# Side-chain substitutions in a nanobody against holo-[acyl-carrier-protein] synthase

A binding site built largely from β-strands poses a problem of mixed chemistry. On holo-[acyl-carrier-protein] synthase, the target here, nonpolar side chains lie among hydroxyl groups, charged groups and exposed backbone. A binder must cover the nonpolar surface while compensating any polar group that it separates from water.

Target sequence: MIAGIGIDVAEIDRIKRAVEKTPSFINKVLTKGEQAQLATLKNQRYYEYIAGRFSLKEAYSKALGTGIGRHVSFLDVEIIDNELGQPVVVSHPFDGPAHASVSHTGQLVFTEVILEKGE

Starting nanobody sequence: DVQLVESGGGLVQPGGSLRLSCAASGFIFGIFAMGWFRQAPGKEREFIGAIAISVGETFYAVSVKGRFTISRDNSKNTLYLQMNSLRPEDTAVYYCAALRPIPGSSGLYEYWGQGTLVTVSS

The predicted pose of the binder on its target:
């Protein structure tokens, strides 16, 4: 009972350059809860996390747009890693479960969001 | 293992077009994405674009968006790269890649072809 599927790909180095170039990039893309997790990360993992969250929110927007359009900002979706390091969508505007997946190479993150019909 | 063989490279004039092919064989089960990368002399390997196998959606690096198109022929396990409006800076060895999830990890196994040379020169 899939309500939508979204997939996205982001280049980690492009995100790194955006963070370096734009002082407010992190505040515009990440919620406070996500920034708290980011604060514990360093080097490549720091930028992987930001790229992953940016890409997951793009994928979320695509999944939601598959029948109702795009009215979602980056801060409307919060995705927090659990104790196993798995991304969990803890806050989002769609009325139903959301499932997130992140995979990466040294250069890219690949993300997927699946929205289910409620219940 | 997955084996990837690129073909279709060659010499082309600026503004021209070229179509690359990547034939996949062997154990292709579980590949979730395939893509193209390139490496110019003295430079690091650059991401060009990818296709997500399950949904057929394509993604492109900014440097080639609007000029390059990825497509796939599932019946032949072949990935294509259509390159239009070619420029001298597109000169590189072009590599096909396939990505398979590593169980229990967010990492990916990367499988690479041998590459095919594209030269854009007048």
């Amino acid at each position: 009972m899939i309500a939508g599927i979204g997939i996205d790909v982001a280049e980690i180095d492009r995100i790194k350059r955006a963070v370096e170039k734009t002082p407010s990039f992190i505040n515009k893309v990440l919620t406070k809860g996500e920034q708290a997790q980011l604060a514990t990360l360093k080097n490549q993992r720091y930028y992987e996390y930001i790229a992953g969250r940016f890409s997951l929110k793009e994928a979320y927007s695509k999944a939601l747009g598959t029948g109702i359009g795009r009215h979602v900002s980056f801060l409307d979706v919060e995705i927090i890693d659990n104790e196993l390091g798995q991304p969990v969508v803890v806050s989002h505007p769609f009325d139903g479960p959301a499932h997130a997946s992140v995979s990466h190479t040294g250069q890219l993150v690949f993300t997927e969001v699946i929205l289910e019909k409620g219940e | 293992d997955v084996q990837l063989v690129e073909s279709g490279g060659g010499l082309v004039q600026p503004g021209g077009s070229l179509r690359l092919s990547c034939a996949a064989s062997g154990f292709i089960f579980g590949i979730f994405a395939m893509g193209w990368f390139r490496q110019a002399p003295g430079k690091e390997r650059e991401f060009i674009g990818a296709i997500a196998i399950s949904v057929g959606e394509t993604f492109y690096a900014v440097s080639v968006k609007g000029r390059f198109t990825i497509s796939r022929d599932n019946s032949k396990n072949t990935l294509y790269l259509q390159m239009n409006s070619l420029r001298p800076e597109d000169t590189a060895v072009y590599y096909c890649a396939a990505l398979r999830p590593i169980p229990g990890s967010s990492g990916l196994y990367e499988y690479w072809g041998q590459g095919t040379l594209v030269t854009v020169s007048s």

All structures and binding effects described here are computed predictions, and none has been measured. Residues are numbered sequentially along each chain, without an antibody numbering scheme. Each round makes one substitution in the parent, meaning the best design so far, within the nanobody's complementarity-determining regions (CDRs).

Round 1. Leu99Phe, in CDR3, gives a variant predicted to bind the target better. Leucine rests against target Thr105 and Phe110, and phenylalanine keeps the same partners. The larger, aromatic side chain probably covers this patch more fully, enough to offset the loss of a backbone hydrogen bond between binder Leu108 and target His104. The variant becomes the parent.

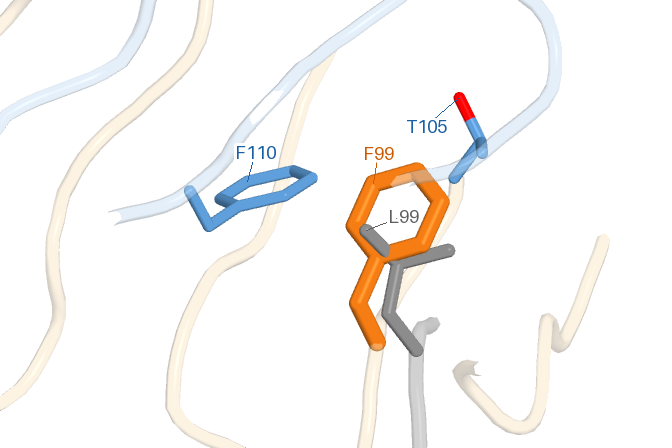
Leu99Phe beside target Thr105 and Phe110, with the old side chain gray, the new one orange and target residues blue, as in all the close-ups. Each close-up shows one of several predicted models, with close polar atoms joined by dashes; some don't hold up in repeat predictions, and the text doesn't count them.

Round 2. Glu57Asn, in CDR2, seems to diminish the predicted affinity. Glutamate lies against target Lys62 and forms a salt bridge with it. Asparagine, shorter and neutral, loses the lysine and only grazes target Ile7, which suggests that the charge pair makes a real contribution. Glu57 stays.

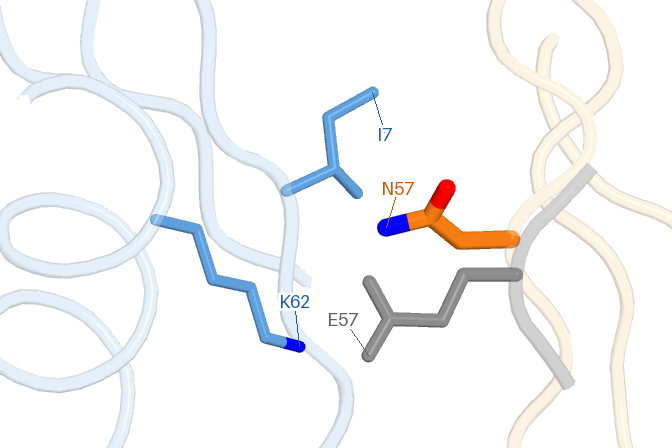
Glu57Asn, shown with target Ile7 and Lys62.

Round 3. The Phe59Asn variant, set against the parent, is computed to be a far weaker binder. This CDR2 phenylalanine lies across Asp8 and Val9 on a target strand. With asparagine, the nanobody cannot be placed reliably on the target, so no new contacts can be described. A small polar amide is presumably a poor replacement for the broad face of the ring, and Phe59 is kept.

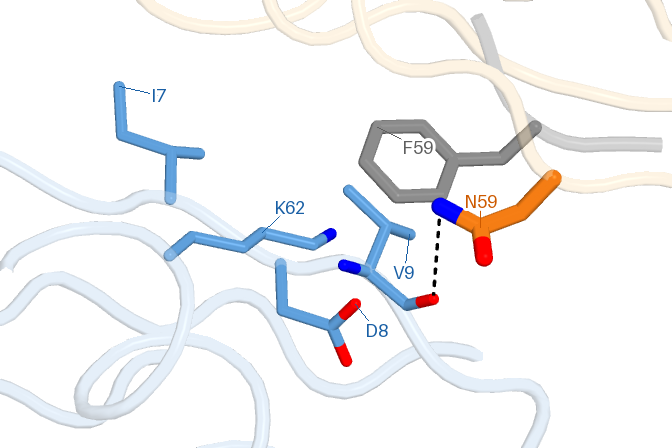
Phe59Asn, shown with target Ile7, Asp8, Val9 and Lys62.

Round 4. With Ser54Val, in CDR2, the nanobody is expected to rank alongside the parent as a binder. Serine only brushes target Ile7, and valine makes no consistent contact with the target. Added nonpolar surface usually pays only when it has something to lie against. The parent is unchanged.

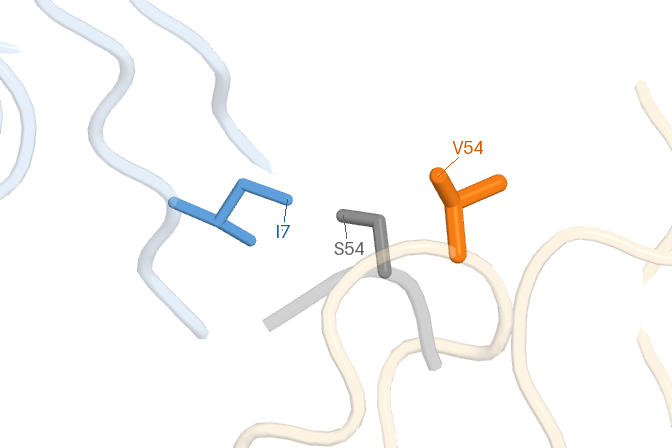
Ser54Val, shown with target Ile7.

Round 5. The Phe59Lys variant is predicted to bind the target worse. In place of the ring's packing, lysine forms a salt bridge with target Asp8 and a hydrogen bond to the backbone of target Val9, and the nanobody shifts. Binder Ser106 gains a backbone hydrogen bond to target Ser103, but binder Phe32 and Ala33 leave target Phe110, and binder Val55 leaves target Ile7. The new polar contacts apparently do not repay the lost packing, so Phe59 remains.

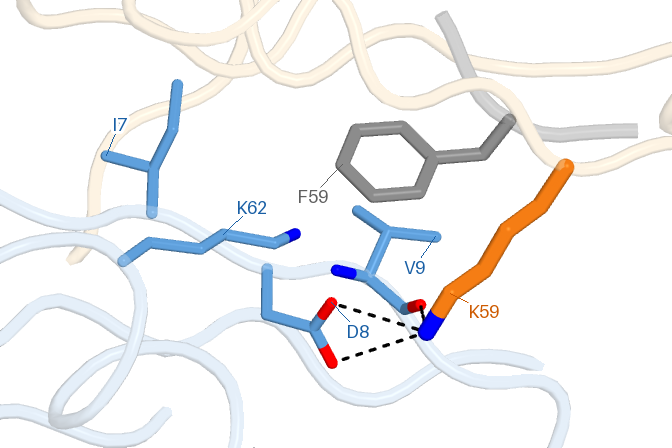
Phe59Lys, shown with target Ile7, Asp8, Val9 and Lys62.

Round 6. For Ser106Gly, in CDR3, the modelled result is weaker binding. Serine and glycine both make a main-chain hydrogen bond with target His104, so the contacts compared here do not explain the difference. Glycine may make the loop more flexible and more costly to hold in place. The substitution is not carried forward.

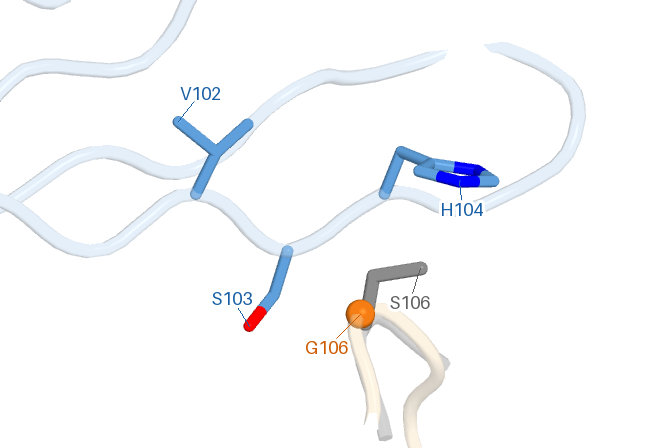
Ser106Gly, shown with target Val102, Ser103 and His104.

Round 7. Val55Ile, in CDR2, seems to leave the computed affinity intact. Either branched side chain sits against target Ile7, although in the variant binder Glu57 no longer packs closely against target Lys62. The extra methylene group brings no evident net benefit, and the parent keeps valine.

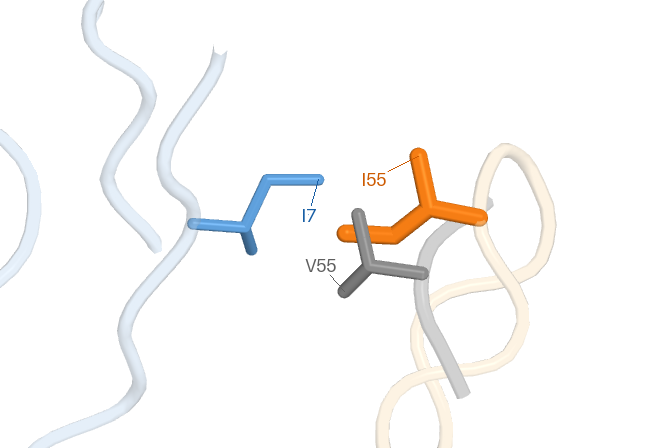
Val55Ile, shown with target Ile7.

Round 8. The Pro101Arg variant, compared with the parent, is predicted to be a stronger binder. Proline at this CDR3 position has no lasting contact with the target. Arginine reaches across to form a hydrogen bond with target Ser103 and a salt bridge with target Glu112. Its long chain and positively charged tip appear well suited to this pairing of a hydroxyl and a carboxylate. The variant becomes the parent.

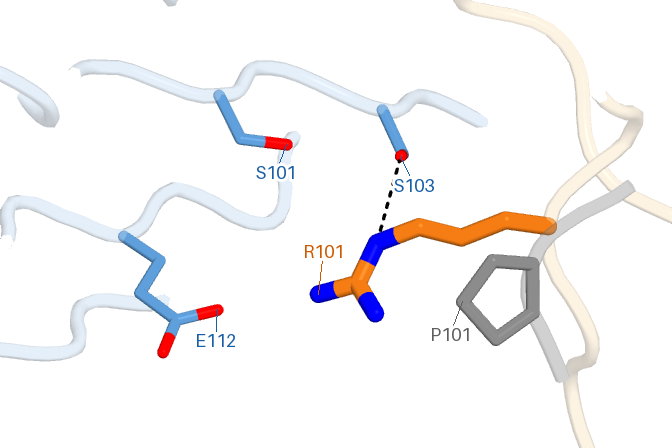
Pro101Arg, shown with target Ser101, Ser103 and Glu112.

Round 9. With Ser106Arg, the nanobody ranks above the parent in predicted binding. The main-chain hydrogen bond with target His104 persists, while serine's additional hydrogen bond to that residue gives way to packing. Arginine also forms a salt bridge with target Asp81 and a hydrogen bond to the backbone of target Gly85. Together these gains seem to outweigh its approach to the like charge of target Arg53. Arg106 is carried forward.

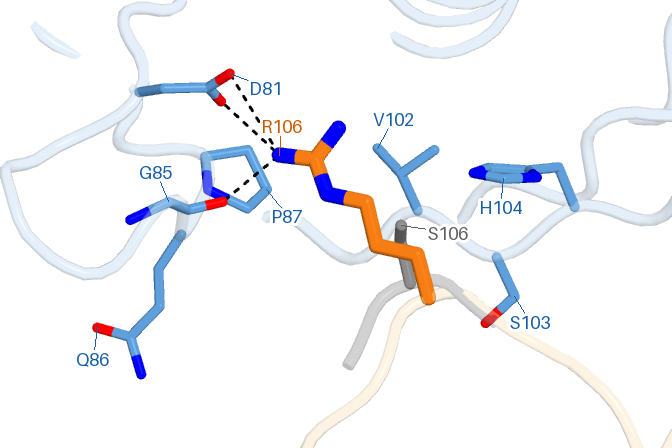
Ser106Arg among target residues including Asp81, Gly85 and His104.

Round 10. The Leu108Ala variant is expected to bind the target about as well as the parent. This CDR3 leucine touches target Ser103, His104 and Phe110, whereas alanine makes a main-chain hydrogen bond with His104. Elsewhere, binder Phe37 meets target Gln107, and binder Glu44 nears the like charge of target Asp13. Binder Arg101 and Arg106 lose their salt bridges, and the latter packs against target Arg45 instead of His104. An unchanged outcome can thus conceal considerable rearrangement, with gains and losses perhaps cancelling. The parent keeps leucine.

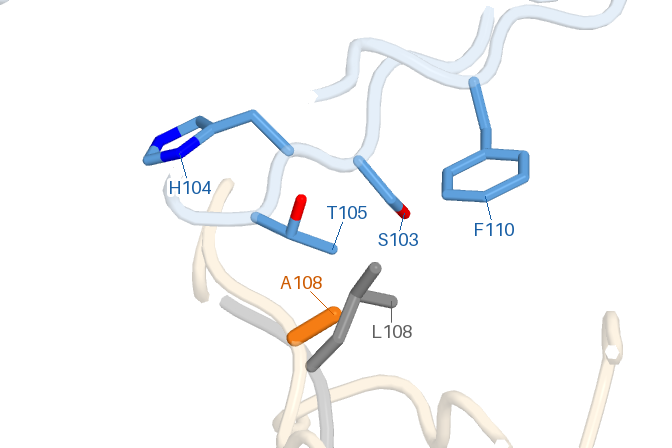
Leu108Ala, shown with target Ser103, His104, Thr105 and Phe110.

Round 11. For Phe59Arg, the prediction is much weaker binding. In the current parent the ring covers target Ile7, Asp8 and Val9, but with arginine no dependable model of the complex emerges. Although Asp8 offers an opposite charge, this stretch of strand appears to need nonpolar cover more than a charged partner. Phe59 stays.

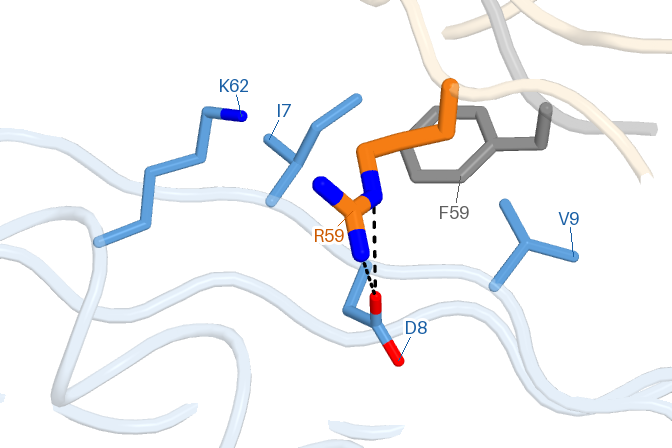
Phe59Arg, shown with target Ile7, Asp8, Val9 and Lys62.

Round 12. Arg106Gln appears to preserve the modelled affinity. Glutamine keeps the hydrogen bonds to the backbones of target Gly85 and His104, and packs against target Val102 instead of His104. It gives up both the attraction to target Asp81 and the repulsion from target Arg53. The tie suggests that reaching Gly85 with a hydrogen-bonding group matters more than carrying a charge. The parent retains arginine.

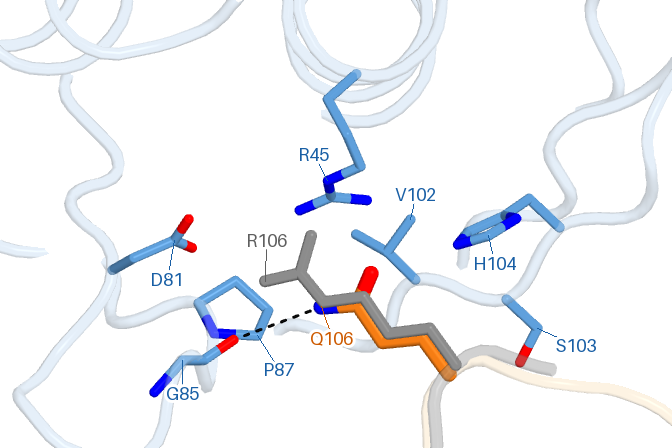
Arg106Gln among target residues including Asp81, Gly85, Val102 and His104.

Round 13. The Phe59Asn variant, now set against a parent carrying Arg101 and Arg106, is computed to be a far weaker binder. As in round 3, removing the ring, which here lies over target Ile7, Asp8 and Val9, leaves the nanobody without a well-defined position. The gains in CDR3 evidently cannot make up for this loss in CDR2, and the parent stands.

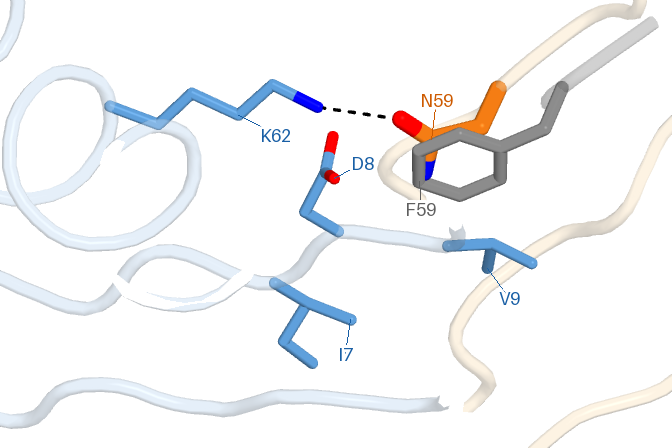
Phe59Asn in the later parent, shown with target Ile7, Asp8, Val9 and Lys62.

Round 14. With Arg101Gln, the nanobody is expected to rank far below the parent as a binder. Glutamine forms a hydrogen bond with target Ser101, but loses arginine's hydrogen bond to target Ser103 and salt bridge to target Glu112. The exchange tolerated at binder position 106 is costly here, probably because this site calls for arginine's charge, its reach or both. Arg101 is kept.

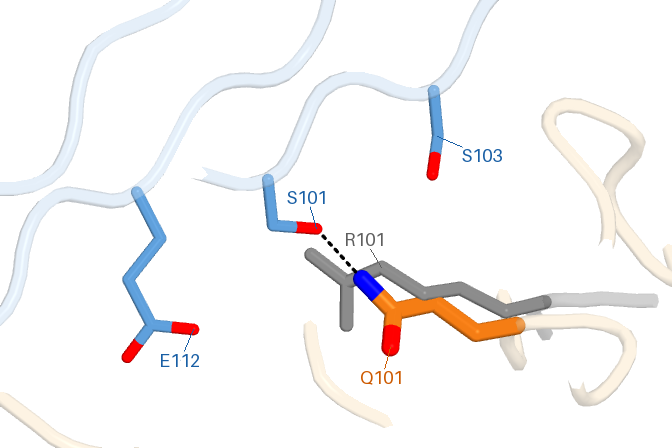
Arg101Gln, shown with target Ser101, Ser103 and Glu112.

Round 15. The Arg101Pro variant is predicted to bind the target worse. Restoring the starting residue removes the interactions with target Ser103 and Glu112 and puts no stable contact in their place, in agreement with round 8. The contacts do not explain why proline costs less than glutamine, although its rigid ring may help to hold the loop's shape. The parent is unchanged.

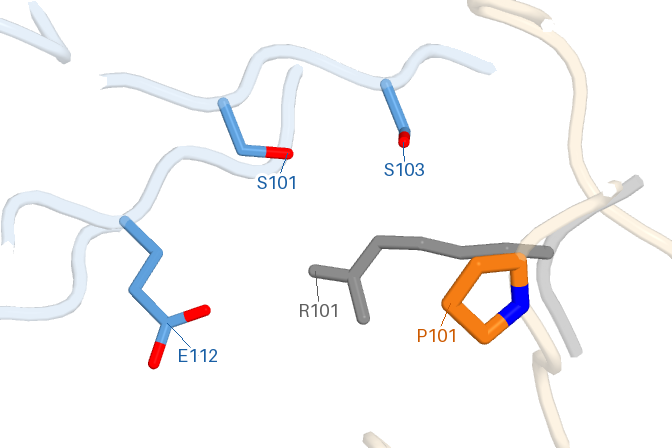
Arg101Pro, shown with target Ser101, Ser103 and Glu112.

Round 16. In the case of Arg106Trp, the computed binding is much weaker. Tryptophan keeps the main-chain hydrogen bond with target His104 and lies against target Gly85 and Gln86. It lacks the salt bridge to target Asp81, but so does the tolerated glutamine. Likelier causes are the loss of the hydrogen bond to Gly85 and the difficulty of fitting a bulky, rigid ring into polar surroundings. Arg106 stays.

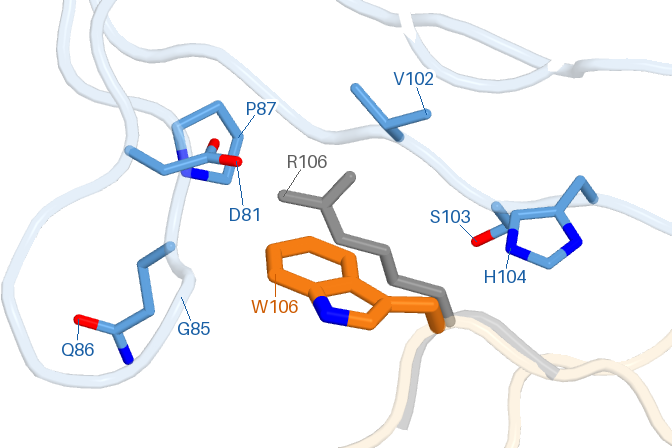
Arg106Trp among target residues including Asp81, Gly85, Gln86 and His104.

Round 17. Gly107Arg, in CDR3, seems to enhance the predicted affinity. Glycine and arginine alike make only glancing contact with target His104, so direct contacts do not account for the gain. One possibility is that replacing glycine restricts the loop in a useful way. The variant becomes the parent.

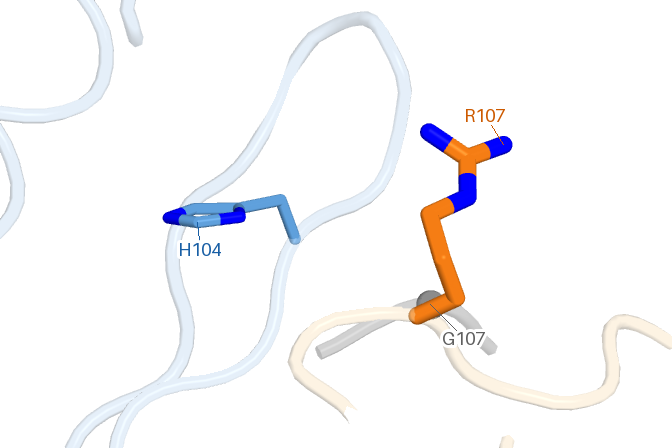
Gly107Arg, shown with target His104.

Round 18. The Phe99Arg variant, set against the parent, is predicted to be a far weaker binder. Phenylalanine rests on target Thr105 and Phe110, whereas the arginine variant finds no convincing placement on the target. Since leucine serves here and phenylalanine serves better, the probable difficulty is burying a charge against a largely nonpolar patch. Phe99 is retained.

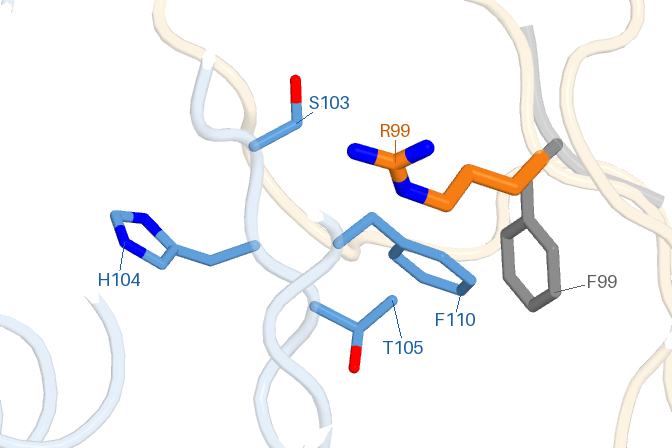
Phe99Arg, with the variant laid onto the parent's pose, shown with target Ser103, His104, Thr105 and Phe110.

The best design overall is the variant from round 17, which carries Leu99Phe, Pro101Arg, Ser106Arg and Gly107Arg, all in CDR3. It is predicted to bind far better than the starting nanobody, and its interface is modelled with confidence.

Final nanobody sequence: DVQLVESGGGLVQPGGSLRLSCAASGFIFGIFAMGWFRQAPGKEREFIGAIAISVGETFYAVSVKGRFTISRDNSKNTLYLQMNSLRPEDTAVYYCAAFRRIPGSRRLYEYWGQGTLVTVSS

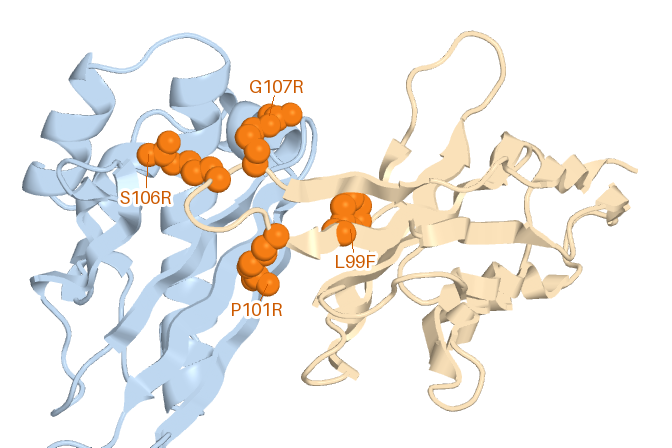
The whole final complex, with the target pale blue, the binder pale orange and the side chains that differ from the start as orange spheres.

For this target, the predictions favor a binder with aromatic rings at position 59, over target Ile7, Asp8 and Val9, and at position 99, against target Thr105 and Phe110. Around them, binder Phe32 and Ala33 also meet target Phe110, binder Ala52 and Val55 meet target Ile7, and the nanobody's framework residues Phe37 and Phe47 cover target Leu108. Of these surrounding residues only Val55 is varied, so their individual importance remains uncertain.

Among polar residues, the predictions favor side chains long enough to reach a specific partner: glutamate at binder position 57 for target Lys62, arginine at 101 for target Glu112, and arginine or glutamine at 106 for the backbone of target Gly85. The salt bridge to target Asp81 appears dispensable and is absent from the final model. Arginine is also preferred to glycine at binder position 107, for no clear structural reason, while the substitutions tried at 54, 55 and 108 make little difference.

The changes to avoid in the binder, on these predictions, are polar or charged replacements for Phe59, arginine at 99, loss of the long charged side chains at 57 and 101, and either glycine or tryptophan at 106.